# Shaping a helical minibinder against MbtH

Our target was an MbtH protein from Kribbella, or possibly one domain of it. MbtH proteins are small bacterial partners of the enzymes that assemble nonribosomal peptides.

The target's sequence was: MFRVTENRFVIGPRSFDGSFRLLRMPDGLALSARSWDDVWAACPEFNVPWRAIGFSDLVVRQQVLDVWGDHPDMPS

We started from this 81-residue minibinder: SIEELKEKNINLAVEILKISREKARKIVEKAIEVWKKEGQENAFFYLLEQIERKGIKIEEVQEKFPELWKALRELMEEILQ

Predicted starting complex, target first:
Amino acid sequence: MFRVTENRFVIGPRSFDGSFRLLRMPDGLALSARSWDDVWAACPEFNVPWRAIGFSDLVVRQQVLDVWGDHPDMPS
Amino acid sequence: SIEELKEKNINLAVEILKISREKARKIVEKAIEVWKKEGQENAFFYLLEQIERKGIKIEEVQEKFPELWKALRELMEEILQ
Repeated sequence: MFRVTENRFVIGPRSFDGSFRLLRMPDGLALSARSWDDVWAACPEFNVPWRAIGFSDLVVRQQVLDVWGDHPDMPS
Repeated sequence: SIEELKEKNINLAVEILKISREKARKIVEKAIEVWKKEGQENAFFYLLEQIERKGIKIEEVQEKFPELWKALRELMEEILQ
């Protein structure tokens, strides 16, 4: 059984204003994000590696990549 | 107890969404179903969507959302135990 990391971020469906919903785990902080920079700003360490990012579903994942571009650490 | 934890979740939903207890109960019960079927993150996105449908901005719930997260987590730990 794998442990869940403490600082996992999950990107969810777009809000009505076009930003993506962002949850910071485990504390449950609800945020919004319009870019990878907004995700990094939500992390005390600034840079959030691809492995620490989840998505609510594959449609959201593709939308994020289409709108924000590729994450620096994502595999090719 | 499960009932006490469920009432805590309902009370928080009433406070955040400014809705009747009956509507809050339906939302909490749906969140429980979403958690069981799709996982905890999707249950939270469901709740966040309900908040936004009421015209409430994310900034307005940042102080209370952690409380709702904790309450839902406690409830689900009992239900799934």

No experimental measurements were used, so every structure and binding effect here was a computational prediction.

The site lay mostly on the target's strands, where V10, L23, M25, L29 and A30 offered nonpolar surface alongside two arginines, R8 and R21. Loops supplied F16, P26, D27 and S56. The binder met this surface with helix 3, including positions 40 to 53, and helix 4, including positions 58 to 69. A script chose the mutations, applying them each time to the running best, which at first was the starting sequence.

## Helix 3 and helix 4 against the strands

The F45T+E52D mutant was predicted to bind less avidly than the running best. On helix 3, the binder's F45 had covered the target's V10 through P13, along with R21, L23 and S56. The binder's E52 had hydrogen-bonded to S15, rested against F16 and formed a salt bridge with R21. With both side chains shortened, the binder could not be placed reliably. Lost reach was a plausible cause, though we could not divide the blame.

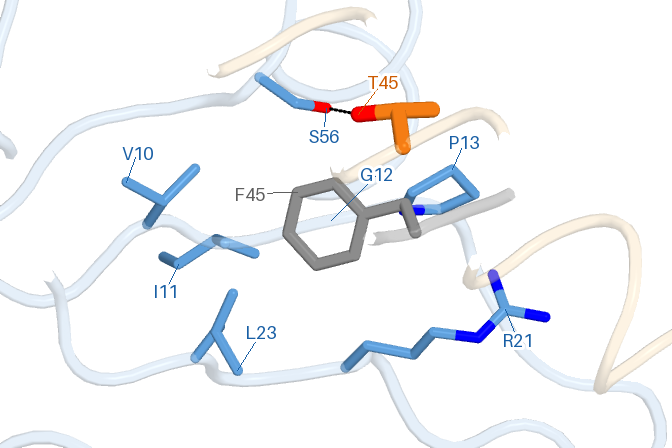
F45T beside the target's V10 to P13, R21, L23 and S56, with the old side chain in gray, the new one in orange and target residues in blue. In every panel, a dashed line is a polar contact in that particular model; the text follows the consensus of the predictions, so the two can differ.

Next, F44Y+P66Q raised predicted binding. On helix 3, the new tyrosine lay against the target's L23, as the phenylalanine had. On helix 4, proline had only grazed the target's D27 and G28, whereas glutamine hydrogen-bonded to both the side chain and backbone of D27 and packed against G28. The binder's E52 also traded its bond to S15 for one to the F16 backbone. The new contacts pointed toward Q66, but neither mutation was tested alone. Both went forward in the new running best.

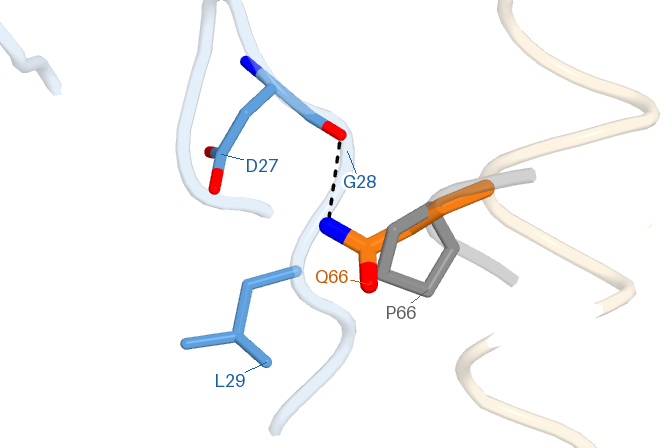
P66Q with the target's D27, G28 and L29.

For Q62F, the prediction was severely impaired binding. The binder's Q62, on helix 4, had leaned on the target's L29, and in the starting model it had hydrogen-bonded to the A30 backbone. Phenylalanine left us without a dependable model of the complex. A rigid ring with no polar tip may have been a poor match for that exposed strand edge.

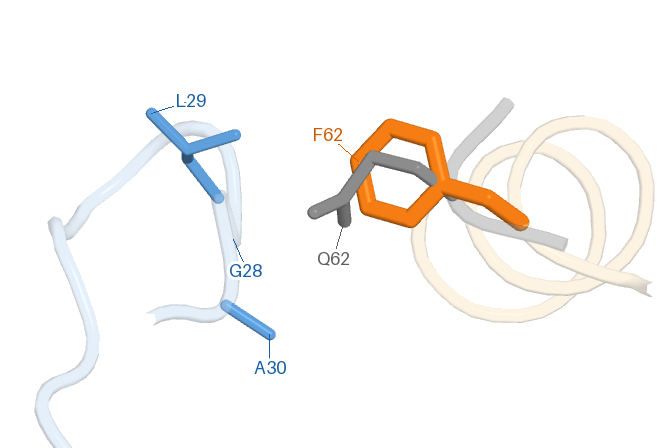
Q62F with the target's G28, L29 and A30.

Y44R brought a predicted loss of affinity. The arginine still touched the target's L23 and even reached G28, but the binder's Q66 lost its bond to the D27 side chain and its packing on G28, while the binder's W69 came away from P26. So a contact gained locally seemed to have been paid for on the neighboring helix.

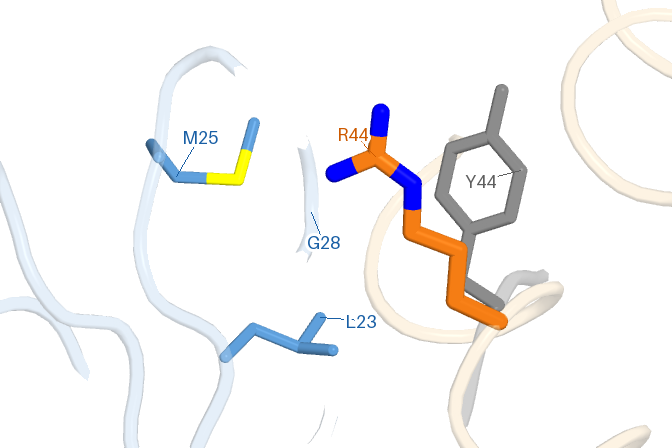
Y44R with the target's L23, M25 and G28.

Carrying F45I, the binder was expected to bind far worse than the running best. This time position 45 changed alone, and no trustworthy arrangement of the two proteins emerged. Isoleucine is hydrophobic too, but it is shorter and branches near the backbone. It probably could not replace the broad, flat ring that had spread across the target's G12 and P13 and between V10, R21 and L23.

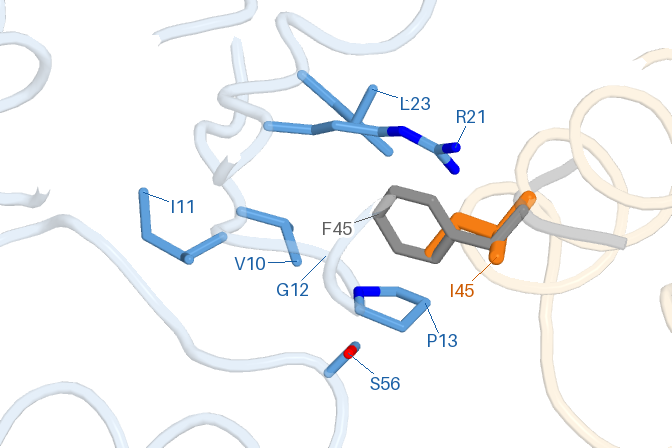
F45I with the target's V10 to P13, R21, L23 and S56.

Variant F45Y+I58L, modelled against the target, showed a large loss in affinity. Tyrosine kept the ring at position 45 and added a hydroxyl, while leucine reshaped the helix 4 side chain that had rested on the target's A30. The binding mode became uncertain. The hydroxyl may have lacked room, or leucine may have fitted poorly; this pair could not tell us which.

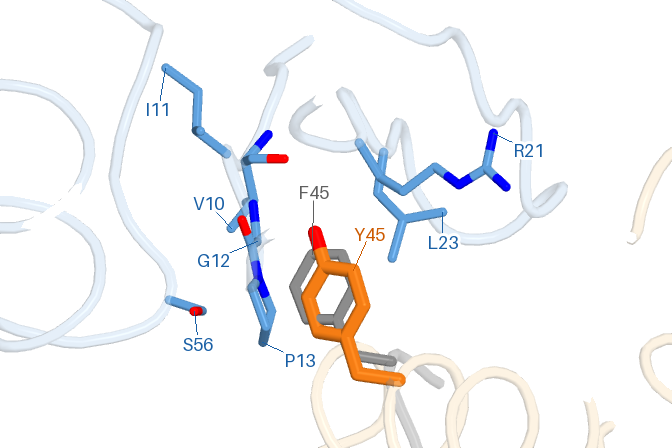
F45Y with the target's V10 to P13, R21, L23 and S56.

## Around the D27 loop and the arginines

The Q66V mutant was predicted to bind far less avidly than the running best. Glutamine had reached from helix 4 to hydrogen-bond with the target's D27, something a short, nonpolar valine side chain cannot do. The complex was no longer modelled with confidence, which suggested that polar reach toward this loop mattered.

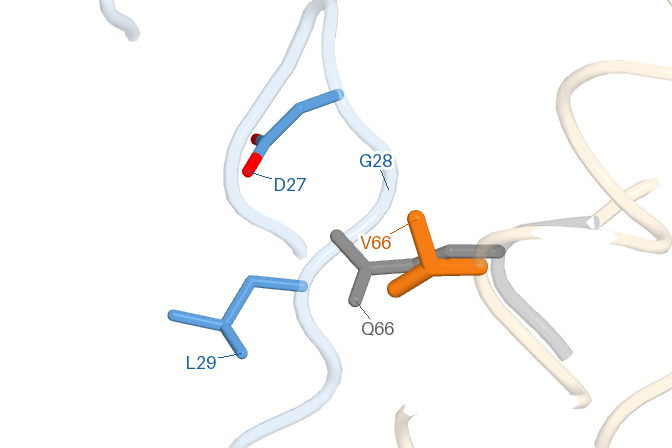
Q66V with the target's D27, G28 and L29.

Here E52D+Q62K sharply lowered predicted binding. The binder's E52 had engaged the target's S15, F16 and R21, and aspartate offered the same charge on a shorter arm. Lysine put a positive charge where Q62 had met the target's L29. No reliable complex came out, so we had no new contacts to inspect and could not single out either mutation.

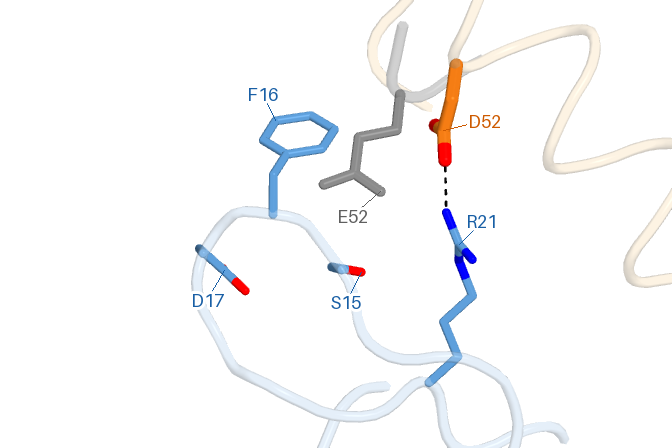
E52D with the target's S15, F16, D17 and R21.

For Q62M, the calculation indicated greatly impaired binding. Methionine is flexible and close to glutamine in size, so it might have been expected to keep the packing on the target's L29. Yet the binder again found no convincing position. Bulk alone therefore seemed unlikely to explain the phenylalanine result; what both replacements lacked was glutamine's amide.

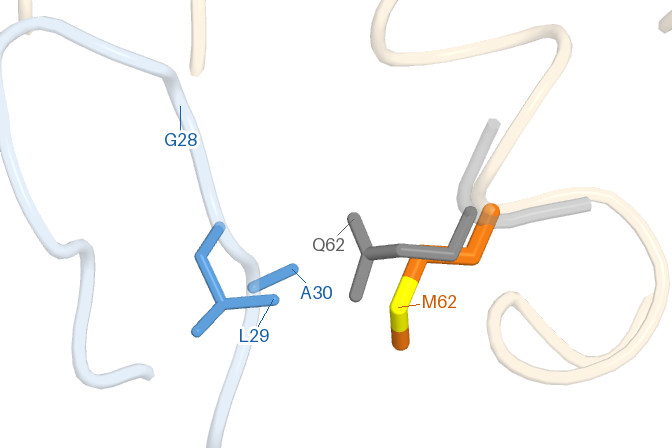
Q62M with the target's G28, L29 and A30.

With Q66K came a predicted drop in affinity. Lysine formed a salt bridge with the target's D27, but gave up glutamine's hydrogen bonds and G28 packing, and sat near the like charge of the target's R24. The binder's W69 lost its packing on P26, although its E41 picked up L23 and its Y44 engaged G28. Taken with valine, this suggested that the loop suited a side chain that was long, polar and neutral.

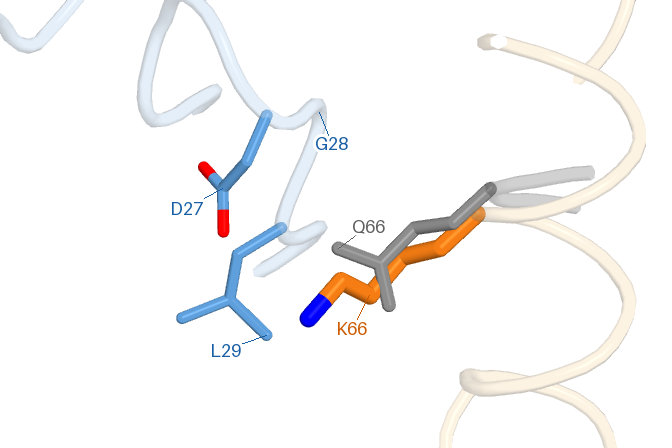
Q66K with the target's D27, G28 and L29.

Carrying E41R, the binder was predicted to bind much worse than the running best. On helix 3, E41 had formed a salt bridge with the target's R8 while touching V10 and M25. Reversing the charge presumably turned that attraction into repulsion, and the modelled interface could no longer be trusted.

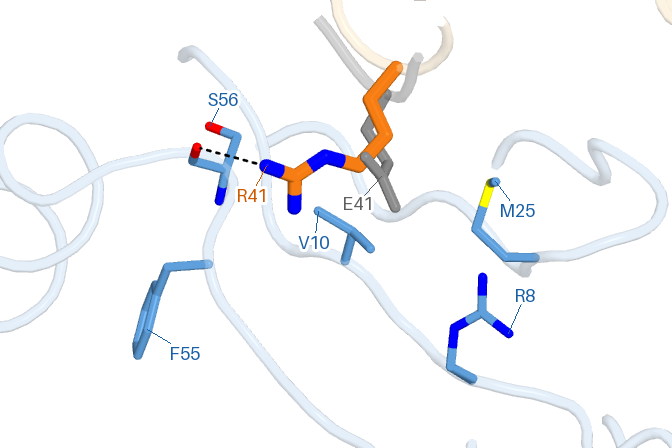
E41R with the target's R8, V10, M25, F55 and S56.

Variant W69L, assessed against the target, showed a large predicted gain in affinity. The tryptophan on helix 4 had spanned the target's M25 through G28 and hydrogen-bonded to the P26 backbone. Leucine touched only G28, while the binder's Q62 gained packing on A30. The contacts alone did not explain so large a gain. Perhaps the bulky ring had kept helix 4 from settling against the strand. W69L joined the running best.

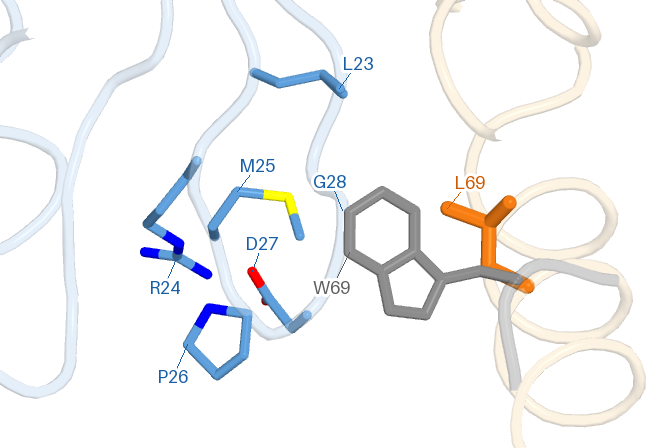
W69L with the target's L23 through G28.

## The F16 side and the strand edge

The E49L mutant was expected to bind about as well as the running best. The glutamate on helix 3 had only brushed the target's R21, and leucine packed against F16 instead. Exchanging a marginal polar contact for a peripheral hydrophobic one apparently made little difference, and we kept E49.

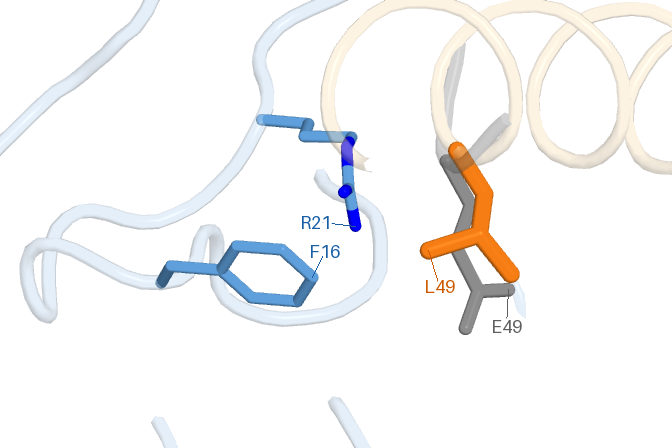
E49L with the target's F16 and R21.

Here Q62T lowered predicted binding. In the running best, the binder's Q62 now packed on the target's L29 and A30 and hydrogen-bonded to the A30 backbone. Threonine scarcely reached L29. It is polar but short, so together with the earlier replacements it suggested that this position needed both glutamine's length and its amide.

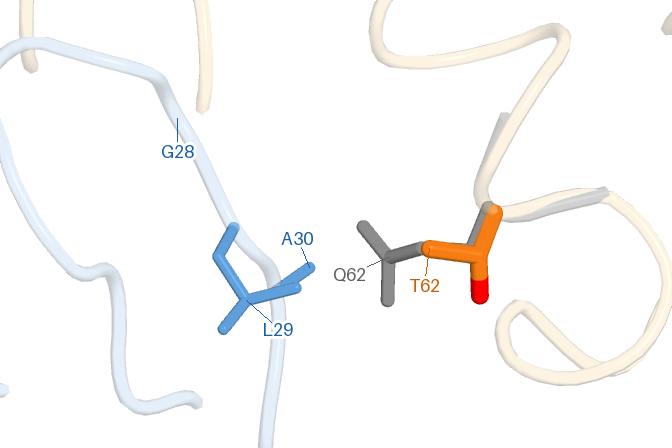
Q62T with the target's G28, L29 and A30.

For E41D, the prediction was improved binding. Aspartate preserved the salt bridge with the target's R8 and the packing on V10 and M25. The differences appeared elsewhere: the binder's Y44 gained a hydrogen bond to the target's P26 backbone, and its Q62 gained one to the G28 backbone. A shorter acid may have let the binder sit closer while keeping the charge that arginine had reversed. E41D was carried forward.

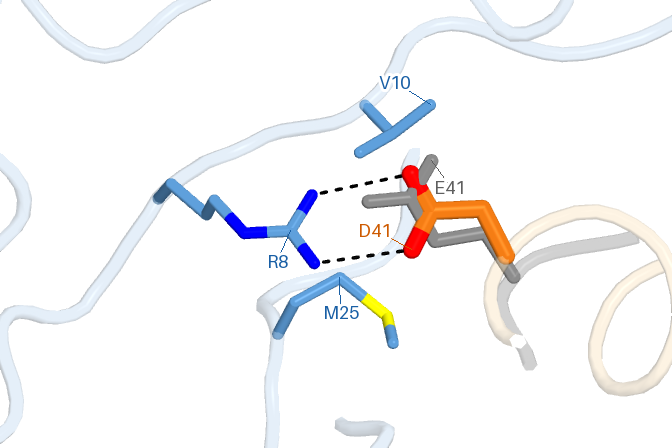
E41D with the target's R8, V10 and M25.

F45H+E52D gave a steep predicted loss of affinity. Histidine hydrogen-bonded to the target's V10 and G12 backbone, but no longer packed on V10 or S56. Aspartate held the R21 salt bridge and lost the bond to S15. Meanwhile the binder's Y44 lost its hold on L23, P26 and G28, despite added contacts from the binder's N42, F65 and Q66. The new polar bonds apparently did not make up for the lost packing, though the two mutations could not be separated.

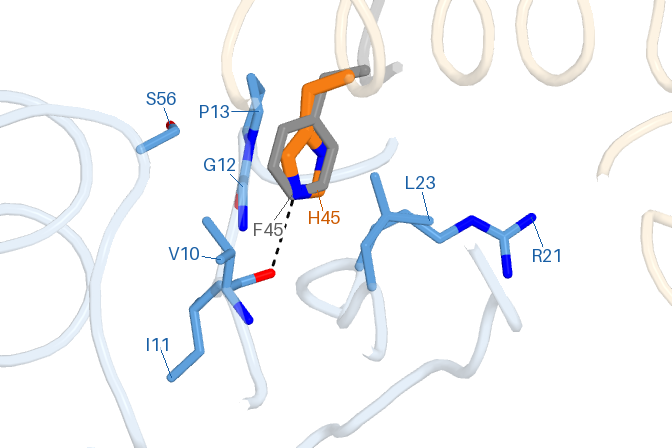
F45H with the target's V10 to P13, R21, L23 and S56.

Carrying Q40F+L48Y, the binder was predicted to bind much like the running best. On helix 3, position 40 moved its contact from the target's M25 to P26. Tyrosine at 48 kept leucine's packing on R21, L23 and A30 and added a hydrogen bond to the L31 backbone. However, the binder's D41 lost V10, and its Q62 lost the bond to G28. Gains and losses may have cancelled, and neither mutation was kept.

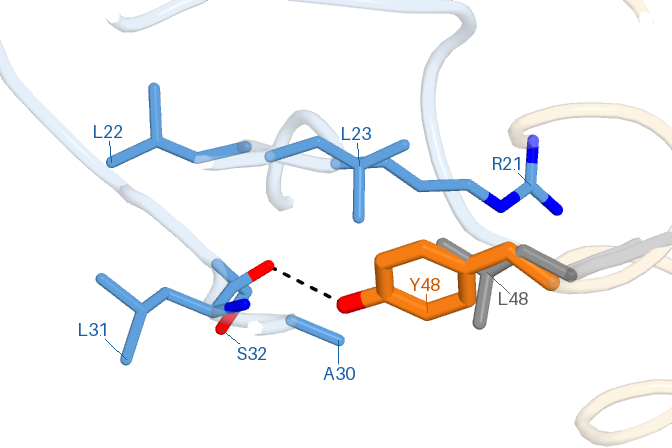
L48Y with the target's R21 to L23 and A30 to S32.

## What the MbtH surface wanted

The best design overall carried E41D+F44Y+P66Q+W69L. It was predicted to bind far better than the starting design, with a confidently modelled interface.

Its sequence was: SIEELKEKNINLAVEILKISREKARKIVEKAIEVWKKEGQDNAYFYLLEQIERKGIKIEEVQEKFQELLKALRELMEEILQ

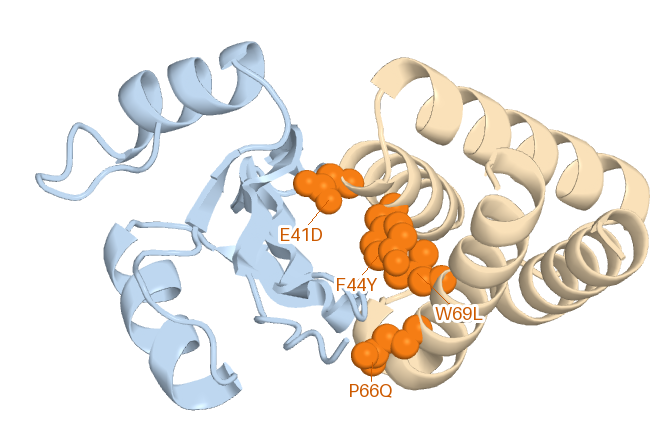
The whole final complex, with the target in pale blue, the binder in pale orange and side chains that differ from the start as orange spheres.

On helix 3, the predictions favored phenylalanine at 45, spread over the target's V10, G12, P13, R21 and L23. Every design that replaced it fared worse, though only isoleucine was tested alone. They favored an acid at 41 facing R8, preferably aspartate, and tyrosine over arginine at 44, where the ring lay on L23 and M25 and reached the P26 backbone. Glutamate at 52 remained the safer partner for S15 and R21, although aspartate was never tried by itself. Positions 40, 48 and 49 appeared more tolerant.

On helix 4, the predictions favored glutamine at 62 for the G28 to A30 strand edge, glutamine at 66 for D27, and leucine over tryptophan at 69. They argued against positive charge at 41, 44 or 66, and against short or nonpolar replacements for either glutamine. Extra contacts were no guarantee of better predicted binding: the favored side chains matched the local shape and charge while leaving their neighbors well seated.